The target is a CHC2 zinc finger domain-containing protein from Alphaproteobacteria.

Target sequence: MAIDAAFLDELRNRTPLPSLIGRRNKLVRSGRNWKTCCPFHGEKTPSFYIYDDHFHCFGCGVHGDAISYVMQSEGRSFPEAVEQLASEARLEVPKADARTEARA

Starting antibody Fv, with heavy (HC) and light (LC) chains each numbered sequentially: VH: EVQLLESGGGLVQPGGSLRLTCATSGFTFSKYSMSWVRQAPGKGLEWVSSYNELIGSTYYADSVKGRFTISRDNSKSTLSLHMNSLRAEDSALYFCAKGGKGSIYPGDFHSWGQGTLVTVSS VL: DIQMTQSPSTLSASVGDRVTITCRASQSISSYLAWYQQKPGKAPKLLIYTASRLQSGVPSRFSGSGSGTEFTLTISSLQPDDFATYYCQHYSYDSYTFGQGTKVEIK

Backbone model:
């Protein structure tokens, strides 16, 4: 699946990370941002920081965006994560012409 | 301590082949995206190929697509670049670079090797 | 295809000067941009990622700003160790694009 940068940017704009990650994690306020215990490595002290458009774990170094989070937390492939987030954001994933994709 | 050591460069004729190897240590190799970046003498940096760990796919610059193959061996913590049909414009210092973890955008290259020189000359 | 254009290509400066390097993208890239420093005969060193996040161990005189299509790297007070070539880099899931570089030289 080839997905242009403009669509990914719109998808991220419609998917606030604190709302997404907060569905399954207890978030603690940290200034204007949020933190929680990292969902991807074991820890008791919150080191997983959540910003508007990305997350970063200072304990294990994992970082990414909404798509990365869905892929890792739910075991989704890249196309599956994009489709899931697009559906939730009420965006249609742009479909390349079948003939164009076959040539690419 | 993260360490990346490239090897396998050398002098090769146009149309020839080389295999570059990047030996790594000091991190869990299988958890990180890895890349090759090259620099022709006196020129800028040019991305060559990446293994995107989170997506589980390989990607190539258009200039090398179909001629180069990136691969990794998690058991030996090594990254490889198989280069075929080499051309004069492929002459460069080739760096191995360690990318990000847990992101589909792992292009923040936190650690680099010192490079291995490839010279394509008739 | 996203192209990255750096300006200037060469910059002459003295120790203590404020130095600003710009990088412009041909279309919006949000904040997916990194800055690197490279000295002759050495591997590049990551300075800034995610447009403005300072890499660990990088002096605080380096800062990055911008989003969308226009980005800057600023060195607030140039030091002797800062004479080098600087590259911006856009990164995506399937491709990476470096700017052509900016050489910062002694005036």
């Amino acid at each position: 699946m080839a997905i242009d940068a403009a669509f990914l940017d719109e998808l991220r704009n419609r998917t606030p990370l604190p709302s997404l990650i907060g569905r399954r994690n207890k978030l603690v306020r940290s200034g204007r941002n949020w933190k929680t215990c990292c969902p991807f490595h074991g820890e008791k002290t919150p080191s997983f920081y959540i910003y508007d458009d990305h997350f970063h774990c200072f304990g294990c170094g994992v970082h990414g965006d909404a798509i990365s989070y869905v892929m890792q937390s739910e075991g989704r492939s890249f196309p599956e994560a994009v489709e899931q987030l697009a559906s939730e954001a009420r965006l249609e994933v742009p479909k390349a012409d079948a003939r164009t994709e076959a040539r690419a | 301590e993260v360490q990346l050591l490239e090897s396998g460069g050398g002098l090769v004729q146009p149309g020839g082949s080389l295999r570059l190897t990047c030996a790594t240590s000091g991190f869990t190799f299988s958890k990180y995206s890895m890349s090759w970046v090259r620099q022709a003498p006196g020129k800028g940096l040019e991305w060559v190929s990446s293994y995107n760990e989170l997506i589980g796919s390989t990607y190539y610059a258009d200039s090398v697509k179909g001629r180069f193959t990136i691969s990794r061996d998690n058991s030996k913590s090594t990254l490889s670049l198989h280069m075929n049909s080499l051309r004069a414009e492929d002459s460069a210092l080739y760096f191995c670079a360690k990318g990000g973890k847990g992101s589909i955008y792992p292009g923040d290259f936190h650690s680099w090797g010192q490079g291995t020189l490839v010279t394509v000359s008739s | 295809d996203i192209q990255m254009t750096q300006s200037p290509s060469t910059l002459s400066a003295s120790v203590g000067d404020r130095v600003t390097i710009t990088c412009r993208a041909s279309q919006s890239i949000s904040s997916y941009l990194a800055w690197y420093q490279q000295k002759p005969g050495k591997a590049p060193k990551l300075l800034i990622y995610t447009a403005s996040r300072l890499q660990s161990g990088v002096p605080s005189r380096f800062s990055g700003s911008g989003s969308g299509t226009e980005f800057t790297l600023t060195i607030s007070s140039l030091q002797p160790d800062d004479f080098a070539t600087y590259y911006c880099q856009h990164y995506s899931y399937d491709s990476y694009t470096f700017g052509q570089g900016t050489k910062v030289e002694i005036k």

All structures and binding effects here are computational predictions, not experimental measurements.

## Candidate 1: HC Y105D and LC Y93Q

Combining HC Y105D in CDR-H3 with LC Y93Q in CDR-L3 gives a far poorer predicted binder than the starting design, which remains the template. HC Y105 originally hydrogen-bonds to target R12 and rests against D65, while LC Y93 bonds to the target's I3 backbone and contacts L8 and F78. The candidate has no reliable pose. Losing two aromatic surfaces is a plausible cause, but the edits' effects cannot be separated.

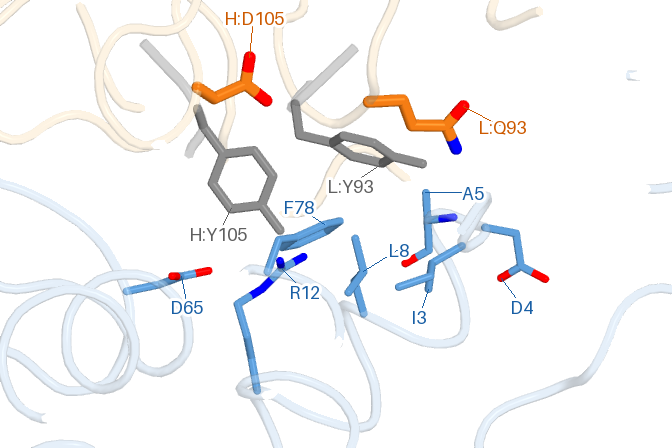
HC Y105D and LC Y93Q overlaid on the template pose, with old side chains gray, new ones orange and target residues, including I3, L8, R12 and D65, blue. Only one of the repeated predictions is pictured each time, with dashes for its possible hydrogen bonds; the text counts only contacts that most of the models share.

## Candidate 2: HC K101Y and HC Y105F

With HC K101Y and HC Y105F, both in CDR-H3, predicted affinity decreases sharply. In the template, HC K101 pairs backbone to backbone with target H63. Phenylalanine at HC 105 keeps the ring but lacks a hydroxyl to bond with target R12. No dependable pose emerges, and either edit could be responsible.

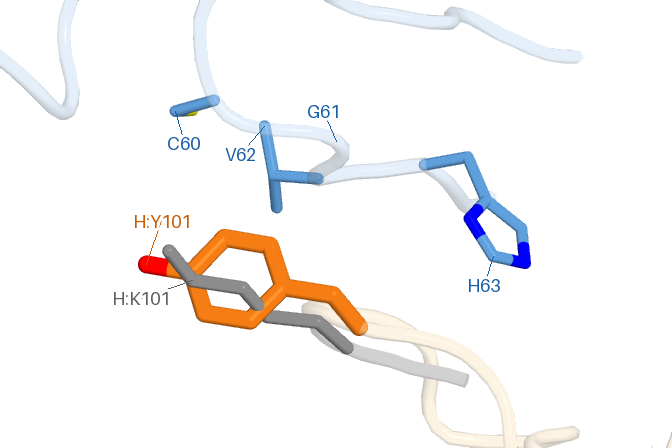
HC K101Y overlaid on the template pose near target V62 and H63.

## Candidate 3: HC I55R

The CDR-H2 edit HC I55R comes out behind in the prediction. Isoleucine lies against target F78, a natural pairing of nonpolar groups. A long, charged arginine probably suits this surface less well, though its placement is uncertain.

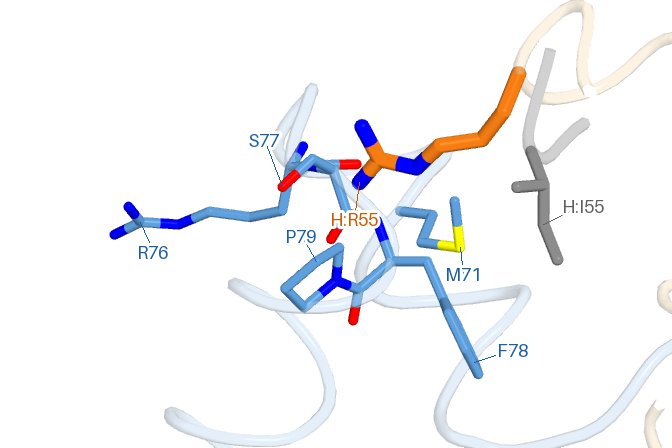
HC I55R overlaid on the template pose near target M71, R76 and F78.

## Candidate 4: HC Y105Q

HC Y105Q alone makes a poorer predicted binder. Glutamine can form hydrogen bonds, but it lacks the reach and flat face of the tyrosine that meets target R12 and D65. Although the new contacts are unresolved, polarity alone appears insufficient here.

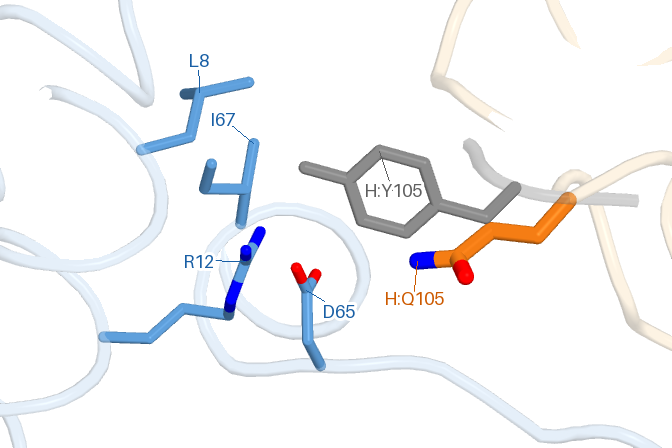
HC Y105Q overlaid on the template pose near target R12 and D65.

## Candidate 5: LC S30T

Predicted affinity decreases with LC S30T in CDR-L1. The serine only grazes target D9, R12 and D53, and threonine adds just a methyl group. The candidate cannot be placed with confidence, and such marginal contacts do not explain the loss.

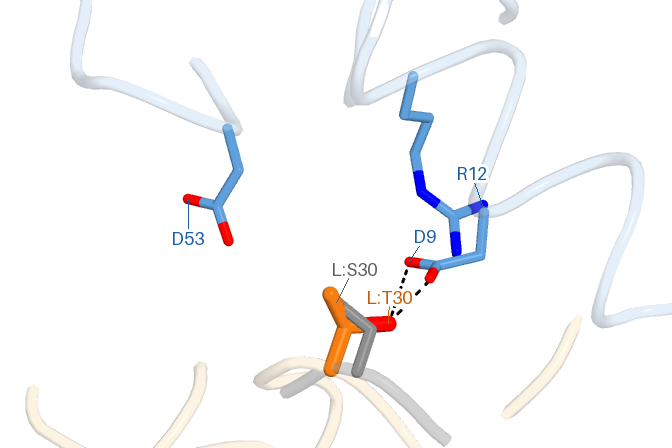
LC S30T beside target D9, R12 and D53.

## Candidate 6: HC I104S and LC Y93I

HC I104S in CDR-H3, paired with LC Y93I, comes out far behind in the prediction. HC I104 sits against the target's nonpolar I67, M71 and F78, with its backbone bonded to S68. Serine offers that patch little surface, while isoleucine at LC 93 has no hydroxyl for the target's I3 backbone. Either loss could matter, and no trustworthy pose distinguishes them.

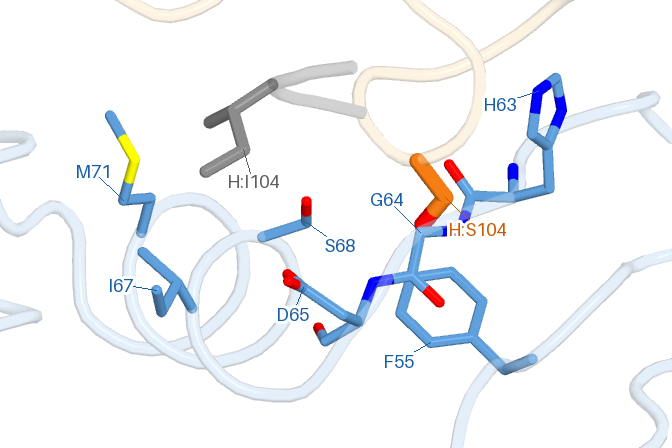
HC I104S overlaid on the template pose near target I67, S68 and M71.

## Candidate 7: HC G102E

Introducing HC G102E into CDR-H3 yields a poorer predicted binder. The glycine backbone hydrogen-bonds to target Q72. Glutamate adds bulk and charge and restricts the backbone, any of which might disturb the loop, but the resulting geometry is uncertain.

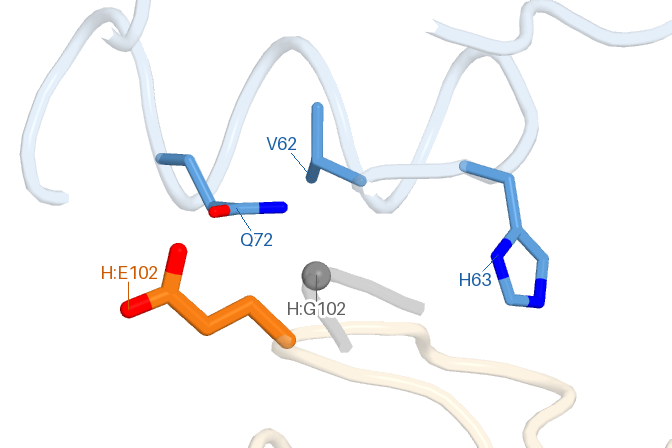
HC G102E beside target V62, H63 and Q72.

## Candidate 8: LC R53Y

The CDR-L2 edit LC R53Y comes out ahead in the prediction. Arginine bonds to target Y51 and H54 and leans on Y51. Tyrosine gives up Y51 but keeps a bond to H54 and nestles against H54, H56 and F58. Its ring probably complements this cluster of target rings better than a flexible, charged chain does. This candidate becomes the template.

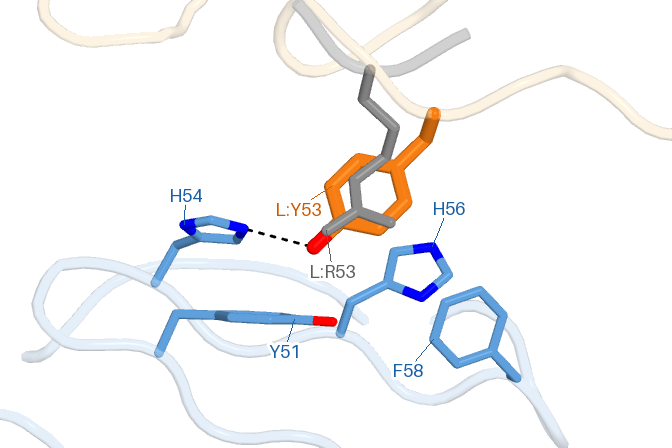
LC R53Y among target Y51, H54, H56 and F58.

## Candidate 9: LC S92Y and LC D94F

Predicted affinity increases greatly when LC S92Y and LC D94F are added in CDR-L3. Neither original residue contacts the target consistently. LC Y92 now lies along a target helix at A5 and D9 and hydrogen-bonds to D9, whereas LC F94 only brushes target F78.

The pose also shifts. HC S103 now pairs backbone to backbone with target H63, the backbone bond to target S68 passes from HC I104 to HC G102, and LC Y93 leaves target F78. The new helix contact is an appealing explanation, but this comparison cannot divide the credit between the edits. Both join LC Y53 in the template.

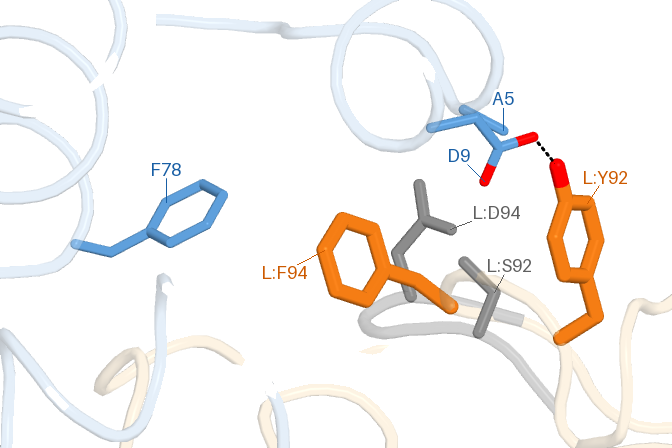
LC S92Y and LC D94F beside target A5, D9 and F78.

## Candidate 10: LC Y92T

LC Y92T is a much poorer predicted binder than the updated template. Threonine retains a hydroxyl but seems too short to reach target A5 and D9, and makes no lasting contact. Neighboring LC Y93 also loses its hold on target I3 and D4. A new contact between HC K101 and target V62 does not compensate.

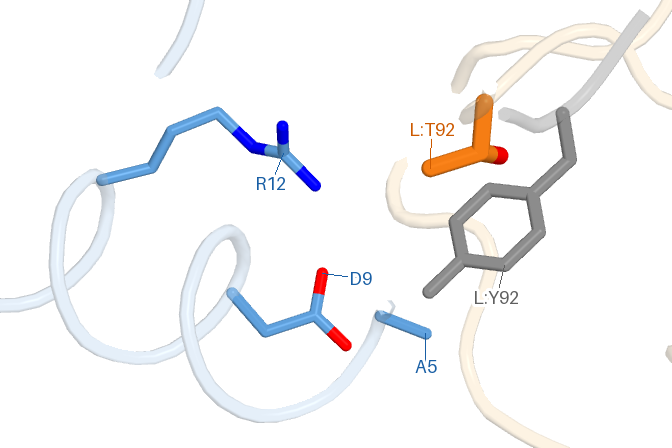
LC Y92T beside target A5, D9 and R12.

## Candidate 11: LC Y32F

With LC Y32F in CDR-L1, predicted affinity decreases steeply. The template's tyrosine only skims target R12 and D65, and phenylalanine does likewise while also grazing D53, so direct contacts explain little. The pose moves, however. LC S30 and LC Y92 gain bonds to target D53 and R12, respectively, but HC L54 leaves target S68 and LC Y93 leaves target I3 and D4. The missing hydroxyl may help set the binder's orientation indirectly.

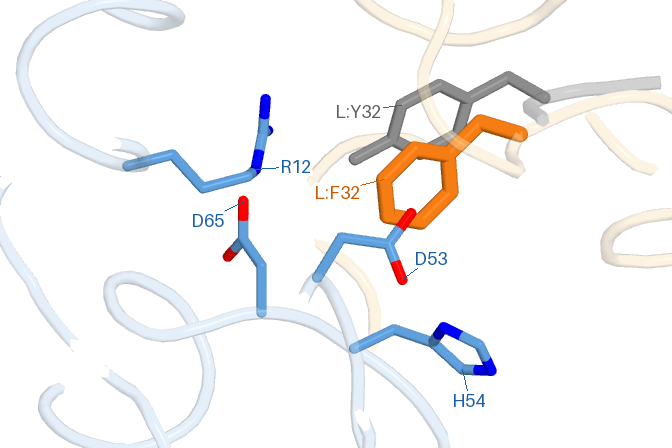
LC Y32F beside target R12, D53 and D65.

## Candidate 12: HC I104T

HC I104T comes out well behind in the prediction. Isoleucine fits against target I67, S68 and F78. Threonine keeps the F78 contact and bonds to the target's D65 and S68 backbone, but no longer packs against I67, and adjacent HC Y105 stops resting on target R12. The new hydrogen bonds apparently cannot replace nonpolar bulk, a reading consistent with the earlier serine candidate.

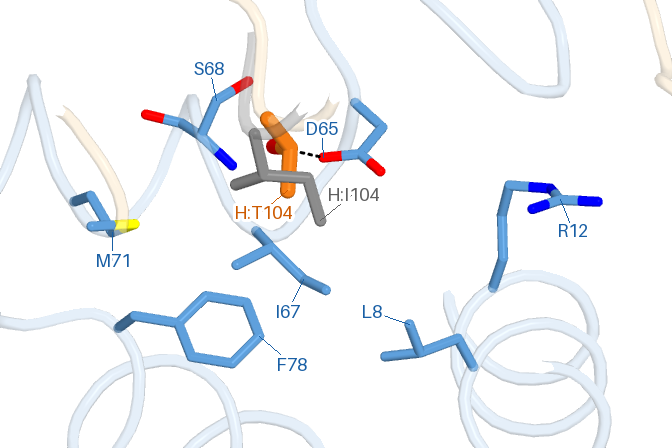
HC I104T among target D65, I67, S68 and F78.

## Candidate 13: HC K101T

The single edit HC K101T produces a far poorer predicted binder, with no well-defined pose. Lysine's bond to target H63 uses backbone atoms that threonine also has, so that contact does not explain the result. Lysine's length or charge may help position CDR-H3.

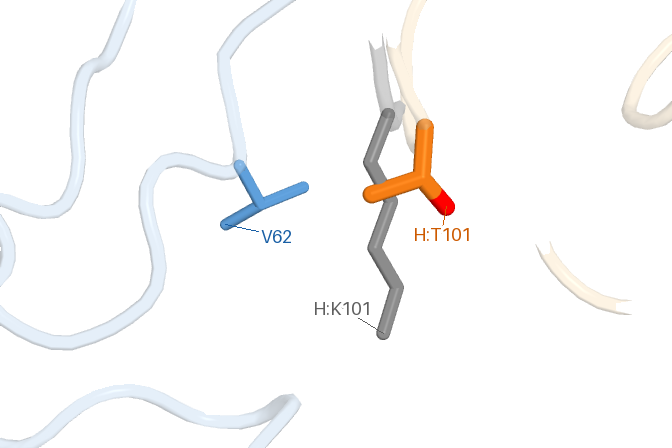
HC K101T near target V62.

## Candidate 14: LC Y92L

Predicted affinity decreases markedly with LC Y92L. Leucine makes only glancing contact with target D9 and R12, losing tyrosine's A5 contact and D9 bond. LC Y93 takes up a bond to target D9, but HC Y105 loses its contacts with target L8 and R12. Together with the threonine result, this suggests that the position needs both a long ring and a polar tip.

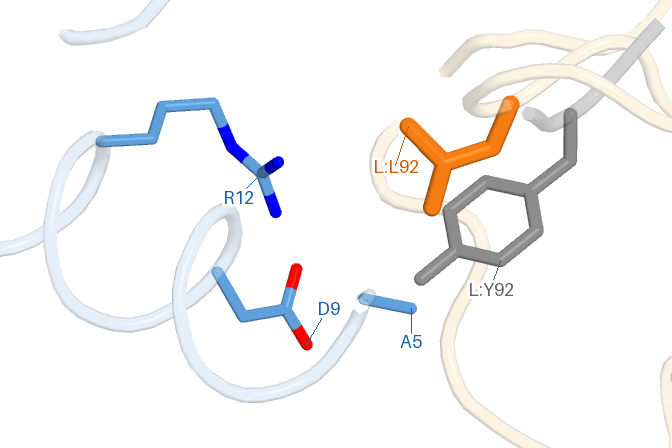
LC Y92L beside target A5, D9 and R12.

## Candidate 15: HC K101G and HC Y105N

The pair HC K101G and HC Y105N comes out far behind in the prediction. Glycine may loosen the backbone that pairs with target H63. Asparagine removes the tyrosine that now lies against target L8 and R12 and bonds to R12. The pose is unresolved, and both positions have already proved sensitive to single edits, so neither can be singled out.

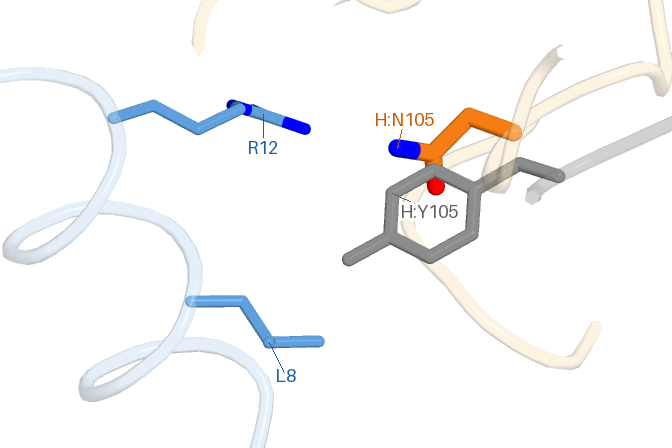
HC Y105N beside target L8 and R12.

## Candidate 16: LC Y49L and LC Y93H

Together, the framework edit LC Y49L and the CDR-L3 edit LC Y93H make a much poorer predicted binder. LC Y49 contacts target H56 and H63 and bonds to H56, which leucine's side chain cannot do. LC Y93 covers target D4, A5 and L8 and bonds to the I3 backbone, a span histidine may be too short to match. Without a credible pose or separate edits, the cause remains open.

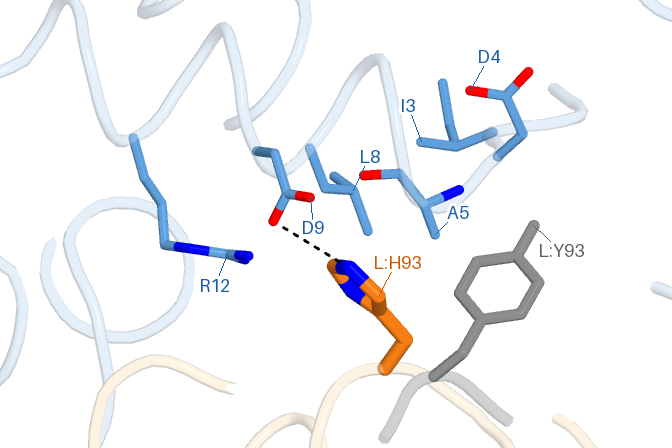
LC Y93H near target I3, D4, A5 and L8.

## Candidate 17: LC Y53S

Predicted affinity decreases substantially with LC Y53S. Serine keeps none of tyrosine's contacts with target H54, H56 and F58, and HC S103 loses its backbone pairing with target H63. New contacts from HC K101 to target V62 and from LC F94 to target F78 do not make up the difference. Arginine and tyrosine both reach the target from here, so length seems necessary, with the ring fitting best.

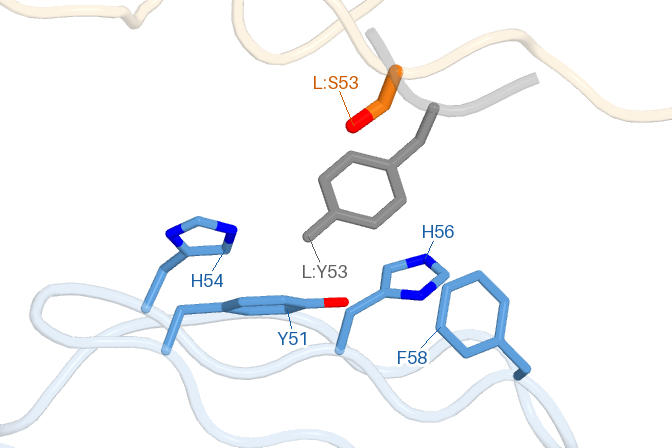
LC Y53S beside target H54, H56 and F58.

## What the predictions favor

The best design is candidate 9, carrying LC R53Y, LC S92Y and LC D94F. It has a confidently modelled interface and is a far better predicted binder than the starting design.

Final sequence: VH: EVQLLESGGGLVQPGGSLRLTCATSGFTFSKYSMSWVRQAPGKGLEWVSSYNELIGSTYYADSVKGRFTISRDNSKSTLSLHMNSLRAEDSALYFCAKGGKGSIYPGDFHSWGQGTLVTVSS VL: DIQMTQSPSTLSASVGDRVTITCRASQSISSYLAWYQQKPGKAPKLLIYTASYLQSGVPSRFSGSGSGTEFTLTISSLQPDDFATYYCQHYYYFSYTFGQGTKVEIK

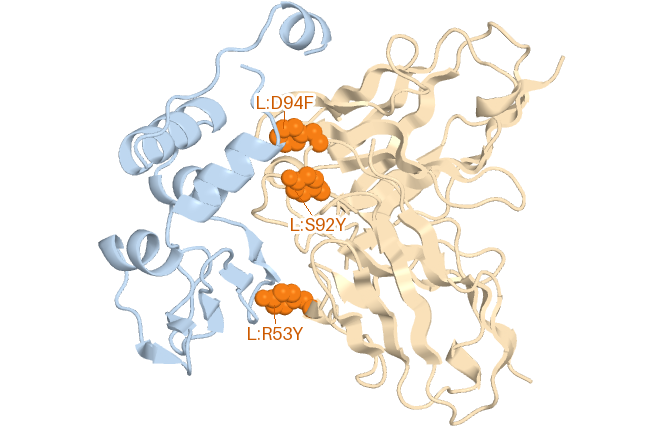
The final complex, with the target pale blue, the binder pale orange and side chains that differ from the start as orange spheres.

The predictions favor tyrosines where the target offers both a surface to lie against and a hydrogen-bond partner: LC Y53 at target H54, H56 and F58, LC Y92 at target A5 and D9, and HC Y105 at target L8 and R12. LC Y49 and LC Y93 make similar contacts, though neither is tested alone, and the contribution of LC F94 is likewise unknown.

Around target I67, M71 and F78, the predictions favor nonpolar side chains, supplied by HC I104 and HC I55 alongside the untested HC L54. CDR-H3 also bonds to target H63, S68 and Q72 through the backbone of HC K101, G102 and S103, with HC D108 adding a bond to target H63. Lysine at HC 101 and glycine at HC 102 are best retained.

The edits to avoid are those that shrink the contacting tyrosines or put polar or charged groups in place of the two isoleucines. Even conservative changes at the margin, such as LC S30T and LC Y32F, lower predicted affinity.